# Fitting a nanobody to a Planctomycetota DUF4258 protein

The starting design is a 122-residue nanobody with no well-defined predicted position on its target, a DUF4258 domain-containing protein from Planctomycetota.

Target, possibly one domain of the full protein: MQLFQKLKTLVFEERYVIGQHASERLEERGMMEWQAVVGLANGVLLKERLDAQPNPIIEVSQILEDGTRVKAVWSYLGNSGFAKLVTVHYFDEE

Starting nanobody: QVQLQESGGGLVQAGGSLRLSCAASGNITRNNLMGWYRQAPGKEREFVASITRGGNTNYADSVKGRFTISRDNAKNTVYLQMNSLKPEDTAVYYCAVELFSSVYPGEDDEYWGQGTQVTVSS

The two are predicted to dock like this:
């Protein structure tokens, strides 16, 4: 839970980056990066992987502005103090 | 390949100012994070400041209010304006860039410059 709160704080403070893969996944559905960013605040934590190397991650269920549900993977970049949106998975994918 | 070239280091008296520059060249992804780190003799390298392509910044507490990071996206160049310098700021300053191309959590390419010496005398 501590990592989830830290990443929410970073994203609220606009200290985040969007990974290239996440950007491509959002573009495939015509979604803007800001939609995934704002969805983190009310997201539901699914998993924390504090042991992940080199950086810890969380998996969060989020709802995009248009109502689309995604599983977002966020990482904490400890060297620079930024959150990174690593990827998104759409729940309507098999 | 990415190459980083720092410049602007030197000797300055306490209370003075320096401006560091770092030009990045090579295959740089659009989404990247540029930053400055420093290493004093006998100490571990520490974070100083970072900046996104969009201009969002982060600073170490020890430099907030005295140092300002900025960047020129057209030139892939990052700057560090260092004011009110203290002897404790003496270190080799390294420029770094992180590319966010990995599809796996926490695995991204990092590139580092060779460093530029900053010495602050009392």
């Amino acid at each position: 839970m501590q990592l989830f709160q830290k990443l929410k704080t970073l994203v609220f403070e606009e200290r985040y980056v969007i990974g290239q893969h996440a950007s491509e996944r959002l573009e495939e559905r015509g979604m803007m990066e800001w939609q995934a960013v704002v969805g983190l605040a009310n997201g539901v934590l699914l998993k924390e992987r504090l042991d992940a190397q080199p950086n810890p991650i969380i998996e969060v269920s989020q709802i995009l502005e248009d109502g689309t549900r995604v599983k977002a993977v966020w990482s904490y970049l400890g060297n620079s103090g930024f959150a990174k949106l690593v990827t998104v998975h759409y729940f309507d994918e098999e | 390949q990415v190459q980083l070239q720092e410049s602007g280091g030197g000797l300055v008296q306490a209370g003075g100012s320096l401006r560091l520059s770092c030009a990045a060249s090579g295959n740089i992804t659009r989404n990247n994070l540029m930053g400055w780190y420093r290493q004093a003799p006998g100490k571990e390298r520490e974070f100083v400041a970072s900046i996104t392509r969009g201009g969002n910044t982060n600073y170490a507490d020890s430099v907030k209010g005295r140092f300002t990071i900025s960047r020129d996206n057209a030139k892939n160049t990052v700057y560090l304006q260092m004011n009110s310098l203290k002897p404790e700021d003496t270190a080799v300053y390294y420029c770094a860039v992180e590319l966010f191309s990995s599809v796996y959590p926490g695995e991204d390419d990092e590139y580092w410059g060779q460093g530029t010496q900053v010495t602050v005398s009392s």

Every structure and every effect on binding here is a computational judgment, drawn from how a structure prediction model rates the interface, and none is measured. Residues are numbered sequentially along each chain, without an antibody numbering scheme. Each step makes one or more mutations in the best nanobody so far, the incumbent, and is compared with it.

## The CDR loops along the target's strands

What does T52→S do in CDR2?

Predicted affinity rises, and the variant becomes the incumbent. The nanobody now settles into a definite pose, with S52 against the target's strand residue F82. Serine lacks threonine's methyl group, which suggests that space beside this ring is tight.

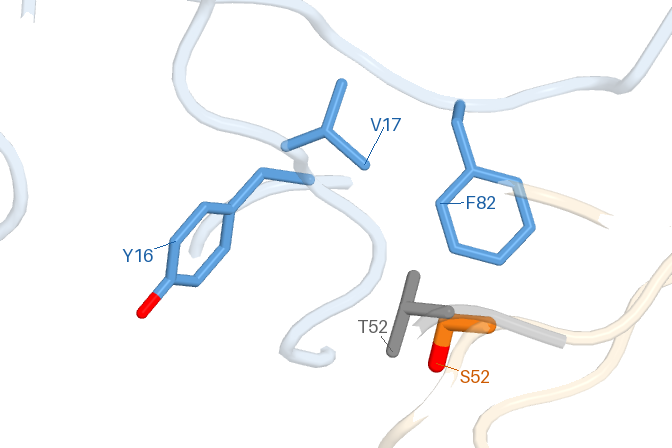
T52→S near target Y16, V17 and F82, with the old side chain gray, the new one orange and target residues blue. Here and below, any dashes link polar atoms that lie close in one sampled model; the text goes by what most predictions agree on, which may be fewer bonds.

How does N31→F fare in CDR1?

It is computed to be strongly unfavorable and is dropped. N31 hydrogen-bonds to the backbone of target I18, and with phenylalanine the pose becomes uncertain. The ring cannot make that bond, which this incumbent may depend on.

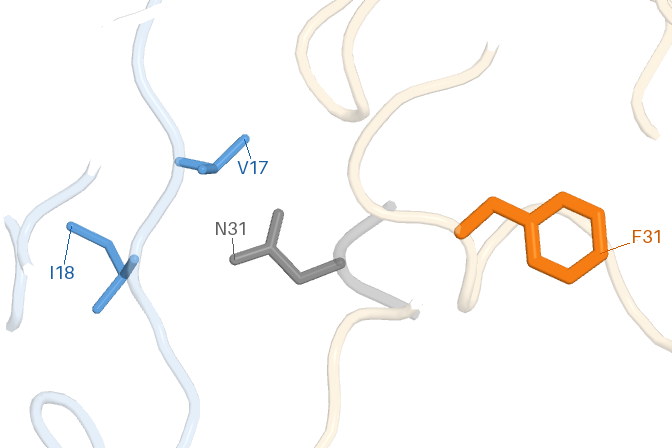
N31→F laid onto the earlier pose, near target V17 and I18.

What follows from N58→W in CDR2?

Predicted affinity falls steeply, so N58 stays. The asparagine lies against target R15 and hydrogen-bonds both to it and to the backbone of target S80. Tryptophan yields no reliable pose, probably because a bulky ring cannot replace a compact amide bridging those loops.

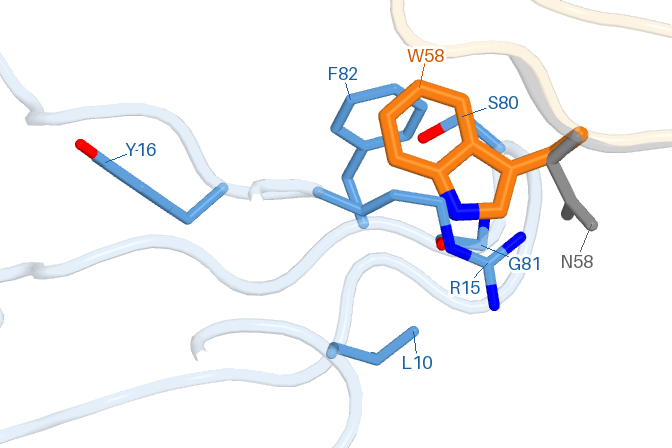
N58→W laid onto the earlier pose, near target R15, S80 and F82.

What is the effect of F100→R in CDR3?

The calculation heavily disfavors it, and it is discarded. F100 rests on the target's strand residues V17, L77 and K84, while its backbone pairs with that of target Q20. Arginine leaves the placement unresolved. A positive charge is likely ill suited to a greasy patch bordered by lysine.

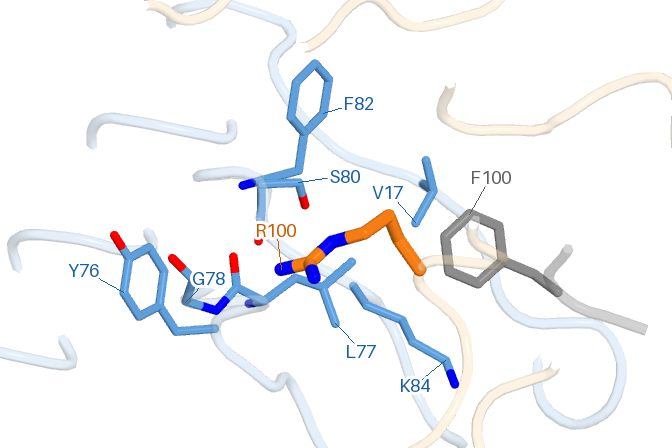
F100→R laid onto the earlier pose, near target V17, L77 and K84.

What about N56→M in CDR2?

This mutation is predicted to be harmless but no gain, so the incumbent stands. Methionine keeps asparagine's packing against target E14 and F82 while giving up a hydrogen bond to the E14 backbone. That bond appears dispensable.

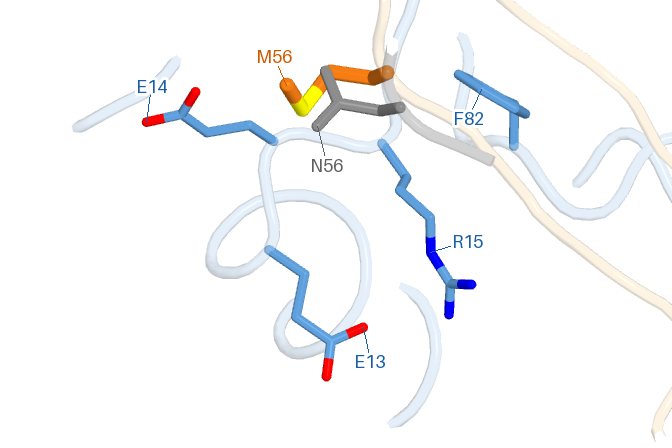
N56→M near target E14, R15 and F82.

How does P105→L compare in CDR3?

Predicted affinity is essentially unchanged, and proline is kept. P105 touches target V86, while leaucine's longer side chain reaches target I57 too. The extra hydrophobic contact brings no evident benefit.

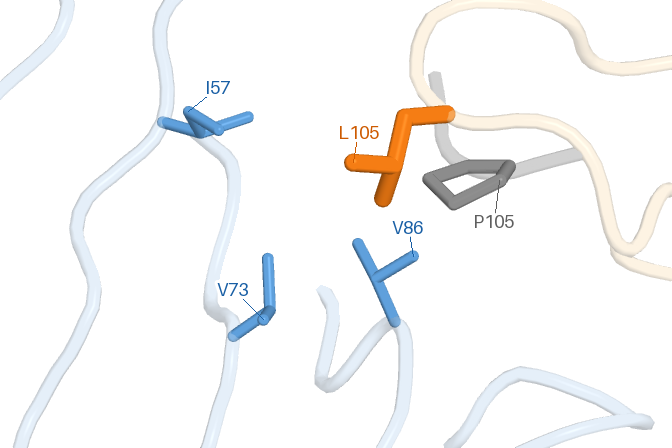
P105→L near target I57 and V86, with the old binder laid onto the new pose.

What happens with F100→W in CDR3?

The step is predicted to be very harmful and is rejected. Phenylalanine's fit against target V17, L77 and K84 gives way to an uncertain pose. Tryptophan is also aromatic, so size and shape seem to matter at this patch.

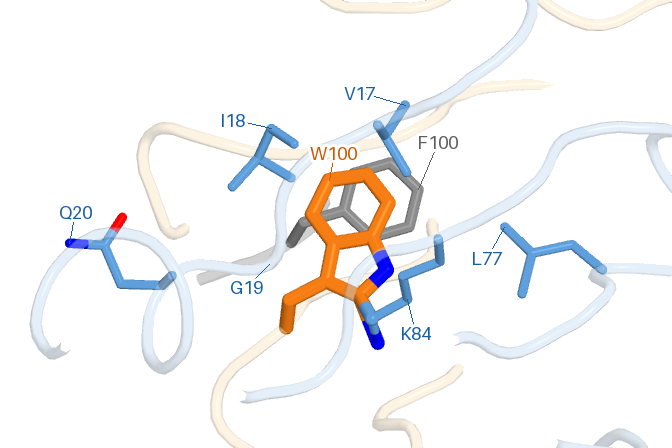
F100→W near target V17, Q20, L77 and K84.

How do S52→T in CDR2 and E98→V and F100→W in CDR3 do together?

They are computed to be highly unfavorable, and none is kept. No dependable pose remains to support S52's contact with target F82, E98's hydrogen bond to target S80 or F100's packing. Threonine at 52 and tryptophan at 100 each fare worse individually, so the step says little about valine at 98.

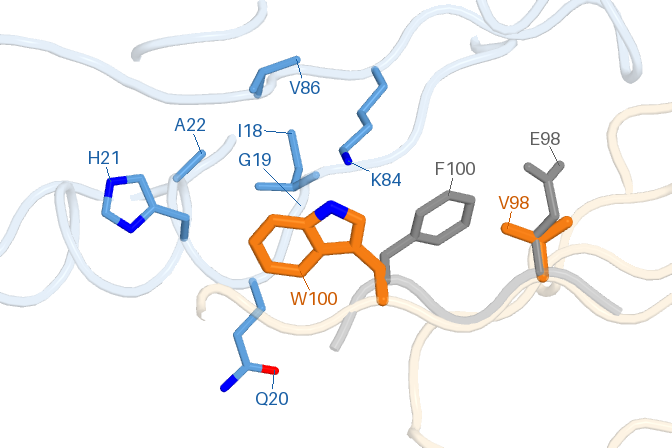
F100→W and E98→V laid onto the earlier pose, near target Q20, K84 and V86.

## CDR2 and CDR3 around target F82 and V86

What comes of S52→F and N56→G in CDR2 with S102→G in CDR3?

Predicted affinity drops sharply, and the incumbent holds. Beforehand, S52 and N56 both meet target F82, and S102 grazes target Q20 and H21. Afterward the nanobody cannot be placed with confidence. Crowding at 52 is plausible, but this step cannot separate the mutations.

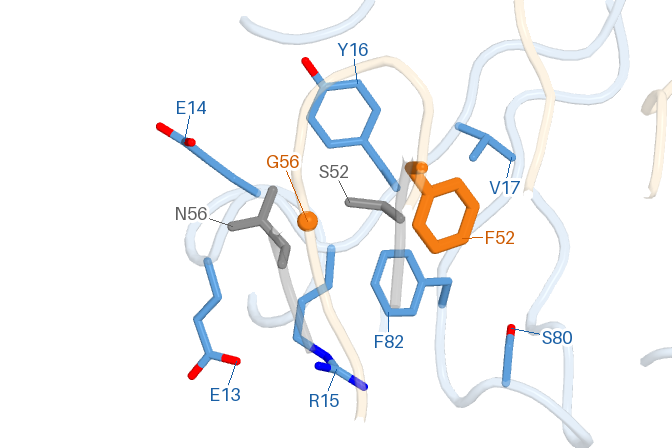
S52→F and N56→G near target E14, V17 and F82.

And N56→G by itself?

The calculation strongly favors it, making this the new incumbent. Glycine gives up the hydrogen bond to target E14 and only brushes E14 and F82. Elsewhere, binder R30 gains a salt bridge to target E33 and binder N58 meets F82, while binder L33 and S50 lose packing against target V17 and S80, respectively.

Glycine may allow a backbone shape that seats the whole nanobody better. The result also points to the other mutations as the trouble in the previous step.

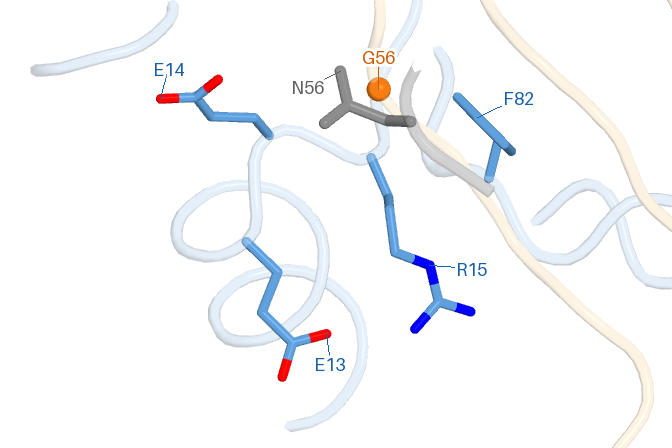
N56→G near target E14, R15 and F82.

What do E98→I, V103→I and G106→L do to CDR3?

The combination is predicted to be helpful and is carried forward. G106 only skims target P54, whereas L106 lies against target V86, a natural hydrophobic partner. Neither isoleucine holds a steady contact, so E98's faint touch on target L77 and S80 and V103's packing against target H21 both disappear.

Binder P105 now meets H21, and its backbone hydrogen-bonds to target K84. Binder L33 regains target V17, while binder N58 leaves target F82. No single mutation can be credited.

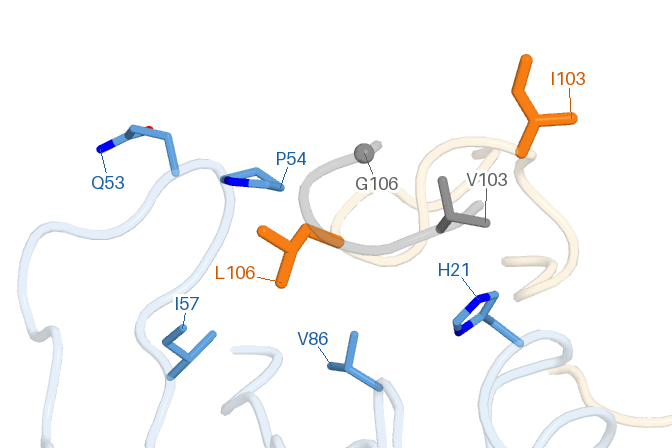
G106→L and V103→I near target H21, P54 and V86.

What results from G56→V in CDR2 with F100→K and E107→Q in CDR3?

The set is strongly disfavored by the calculation and is set aside. V56 and Q107 lose their predecessors' light contacts. K100 still touches target V17 and its backbone bonds to target Q20 and K84, but the ring's packing against target L77 and K84 is gone.

The pose shifts, breaking binder R30's salt bridge to target E33 and giving binder N31 and Y37 different hydrogen-bond partners. Losing phenylalanine or glycine could explain the result, though neither is isolated here.

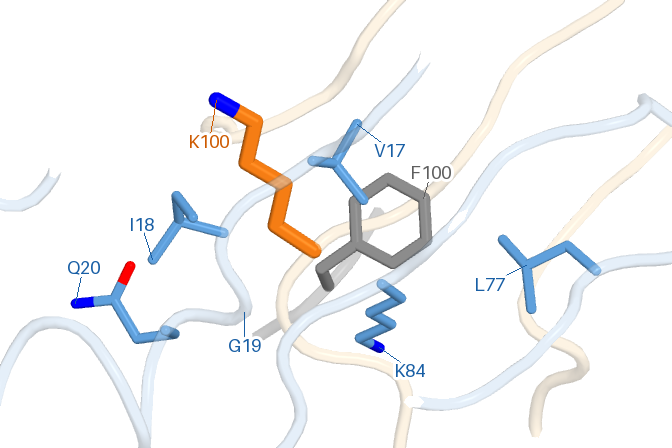
F100→K near target V17, Q20, L77 and K84.

Where does S52→M in CDR2 lead?

Predicted affinity falls a long way, so serine remains. Its contact with target F82 is replaced by an unsettled pose. Methionine is flexible and often suits aromatic neighbors, so the likeliest explanation is lack of room.

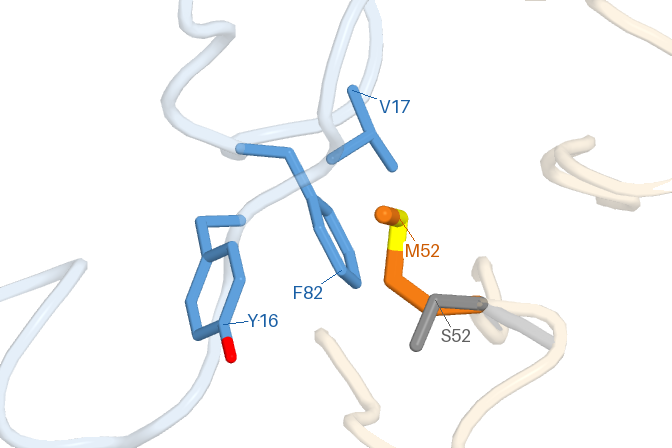
S52→M laid onto the earlier pose, near target Y16, V17 and F82.

How is P105→Y received in CDR3?

It is computed to be unfavorable and is not adopted. Proline's contact with target H21 and its backbone hydrogen bond to target K84 are lost, and tyrosine only skirts K84. Since leucine is tolerated in an earlier incumbent, the large ring may be more of a problem than the absence of proline.

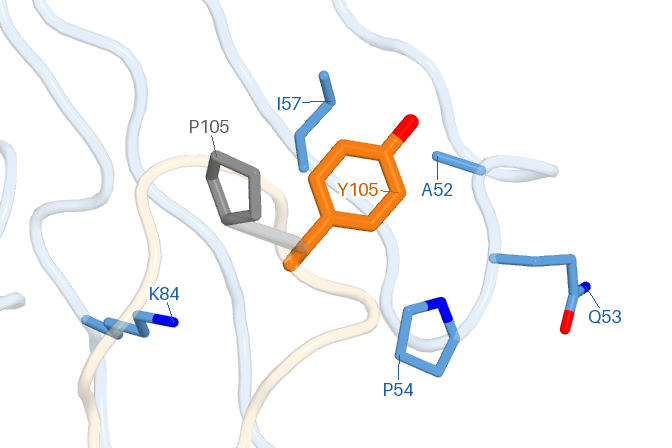
P105→Y near target P54, I57 and K84, with the old binder laid onto the new pose.

## CDR1 and neighboring loops at the target's helices and strands

What do L33→Y in CDR1 and S50→G and G56→S in CDR2 bring?

Together they are predicted to be very harmful, and the incumbent is unchanged. L33 lies against target V17 and F82, S50 hydrogen-bonds to the backbone of target S80, and G56 brushes target E14 and F82. The variant has no trustworthy pose. Added bulk, a missing hydroxyl or a stiffer loop could each contribute.

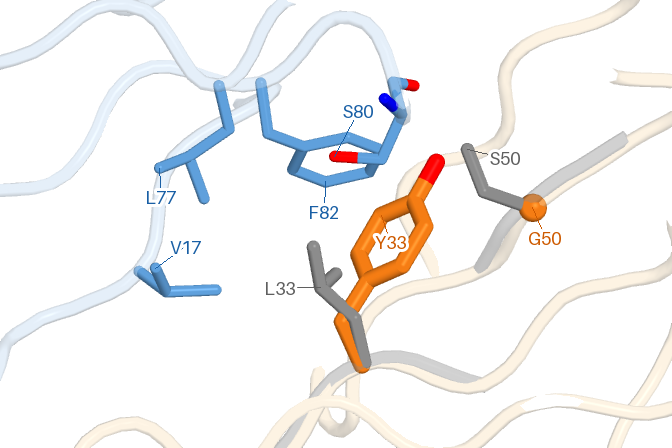
L33→Y and S50→G laid onto the earlier pose, near target V17, S80 and F82.

What about R30→H, S52→D and S101→R, one in each CDR?

The calculation weighs heavily against them, and all are dropped. R30's salt bridge to target E33, S52's contact with target F82 and S101's slight touch on target Q20 give way to an undefined pose. Histidine is shorter than arginine and mostly neutral, and aspartate puts charge beside a hydrophobic ring, but the blame cannot be divided.

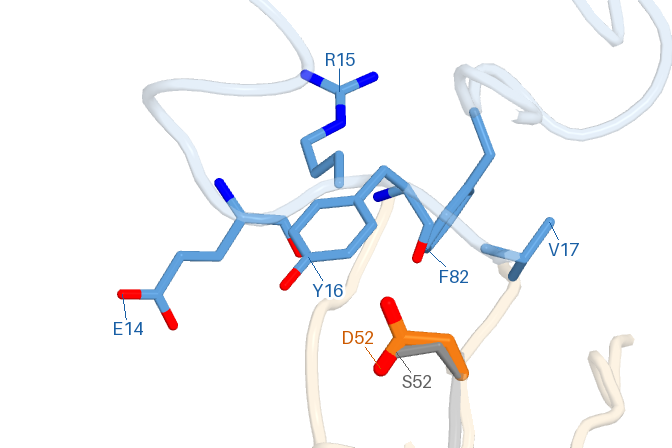
S52→D laid onto the earlier pose, near target R15, V17 and F82.

How does N31→F in CDR1 fare on the present incumbent?

Predicted affinity rises, and the variant takes over. The hydrogen bond to the backbone of target I18 is traded for ring packing against target G19, Q20 and S23, at the start of a helix. Binder R30 adds a hydrogen bond to S23, and binder N58 returns to target F82.

The same mutation is strongly disfavored earlier. The intervening CDR2 and CDR3 mutations presumably steady the pose enough for the ring to find this surface.

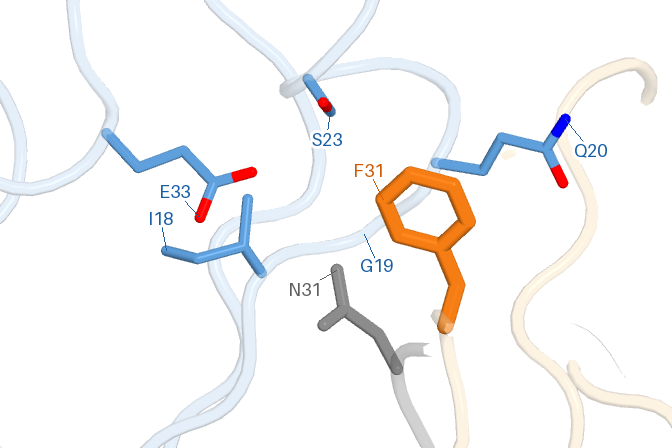
N31→F near target I18, G19, Q20 and S23.

What does S101→L do in CDR3?

It is computed to be markedly unfavorable, so serine stays. S101 makes only glancing contact with target Q20 and H21, yet leucine leaves the pose in doubt. Such light contacts do not explain so large an effect.

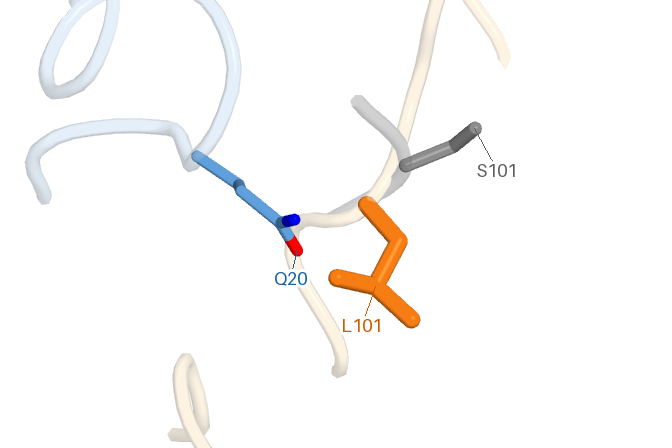
S101→L near target Q20.

What is the outcome of T57→E in CDR2?

Predicted affinity falls substantially, and the mutation is rejected. Threonine lightly touches target R15 and F82, while glutamate holds no steady contact, even with the oppositely charged R15.

The pose shifts, and the framework residues Y37 and F47 gain contacts with target S80 and R15, respectively. Binder R30 loses its bonds to target S23 and E33, and binder F31 leaves target G19. The cost seems to arise across the interface, in CDR1.

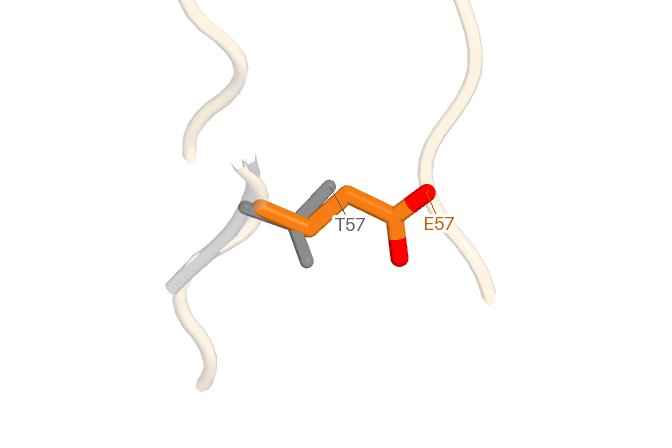
T57→E, with the old binder laid onto the new pose and no target residue close enough to draw.

## The assembled interface

The best design carries N31→F, T52→S, N56→G, E98→I, V103→I and G106→L. The calculation favors it by a wide margin over the start and places it confidently.

Final nanobody: QVQLQESGGGLVQAGGSLRLSCAASGNITRFNLMGWYRQAPGKEREFVASISRGGGTNYADSVKGRFTISRDNAKNTVYLQMNSLKPEDTAVYYCAVILFSSIYPLEDDEYWGQGTQVTVSS

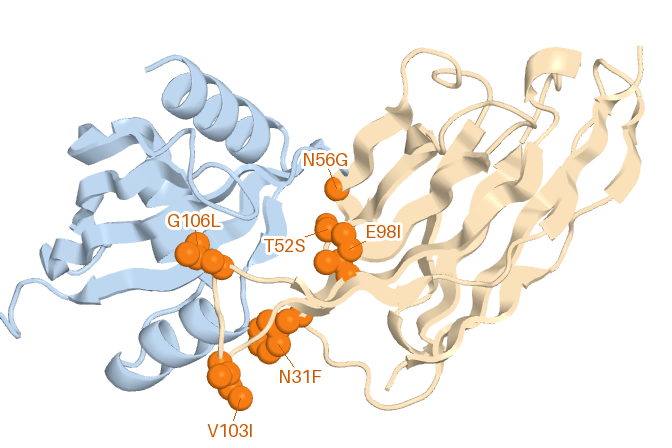
The final complex, with the target pale blue, the binder pale orange and side chains that differ from the start as orange spheres.

On the target's strands, the predictions favor closely fitted hydrophobic side chains: binder F100 against V17, L77 and K84, binder L33 against F82, and binder L106 against V86. In CDR2 they favor a small serine at 52, beside target F82, and glycine at 56.

The target's loops are held mainly by polar groups. Binder N58 bonds to target R15 and the S80 backbone, binder S50 to that same backbone, and framework Y37 to the backbone of target N79, while framework F47 rests against S80.

At the helices, binder R30 pairs with target E33 and S23, binder S102 bonds to target E24, and binder P105 meets target H21. Binder F31 covers target G19, Q20 and S23, though it is favored only once other mutations are in place. Target K84 takes a salt bridge from binder D108 and a hydrogen bond from the P105 backbone.

The predictions argue against anything larger than serine at binder position 52, arginine or tryptophan at 100, tryptophan at 58 and tyrosine at 105. They also disfavor leucine at 101 and glutamate at 57, so a residue with little target contact is not necessarily free to change.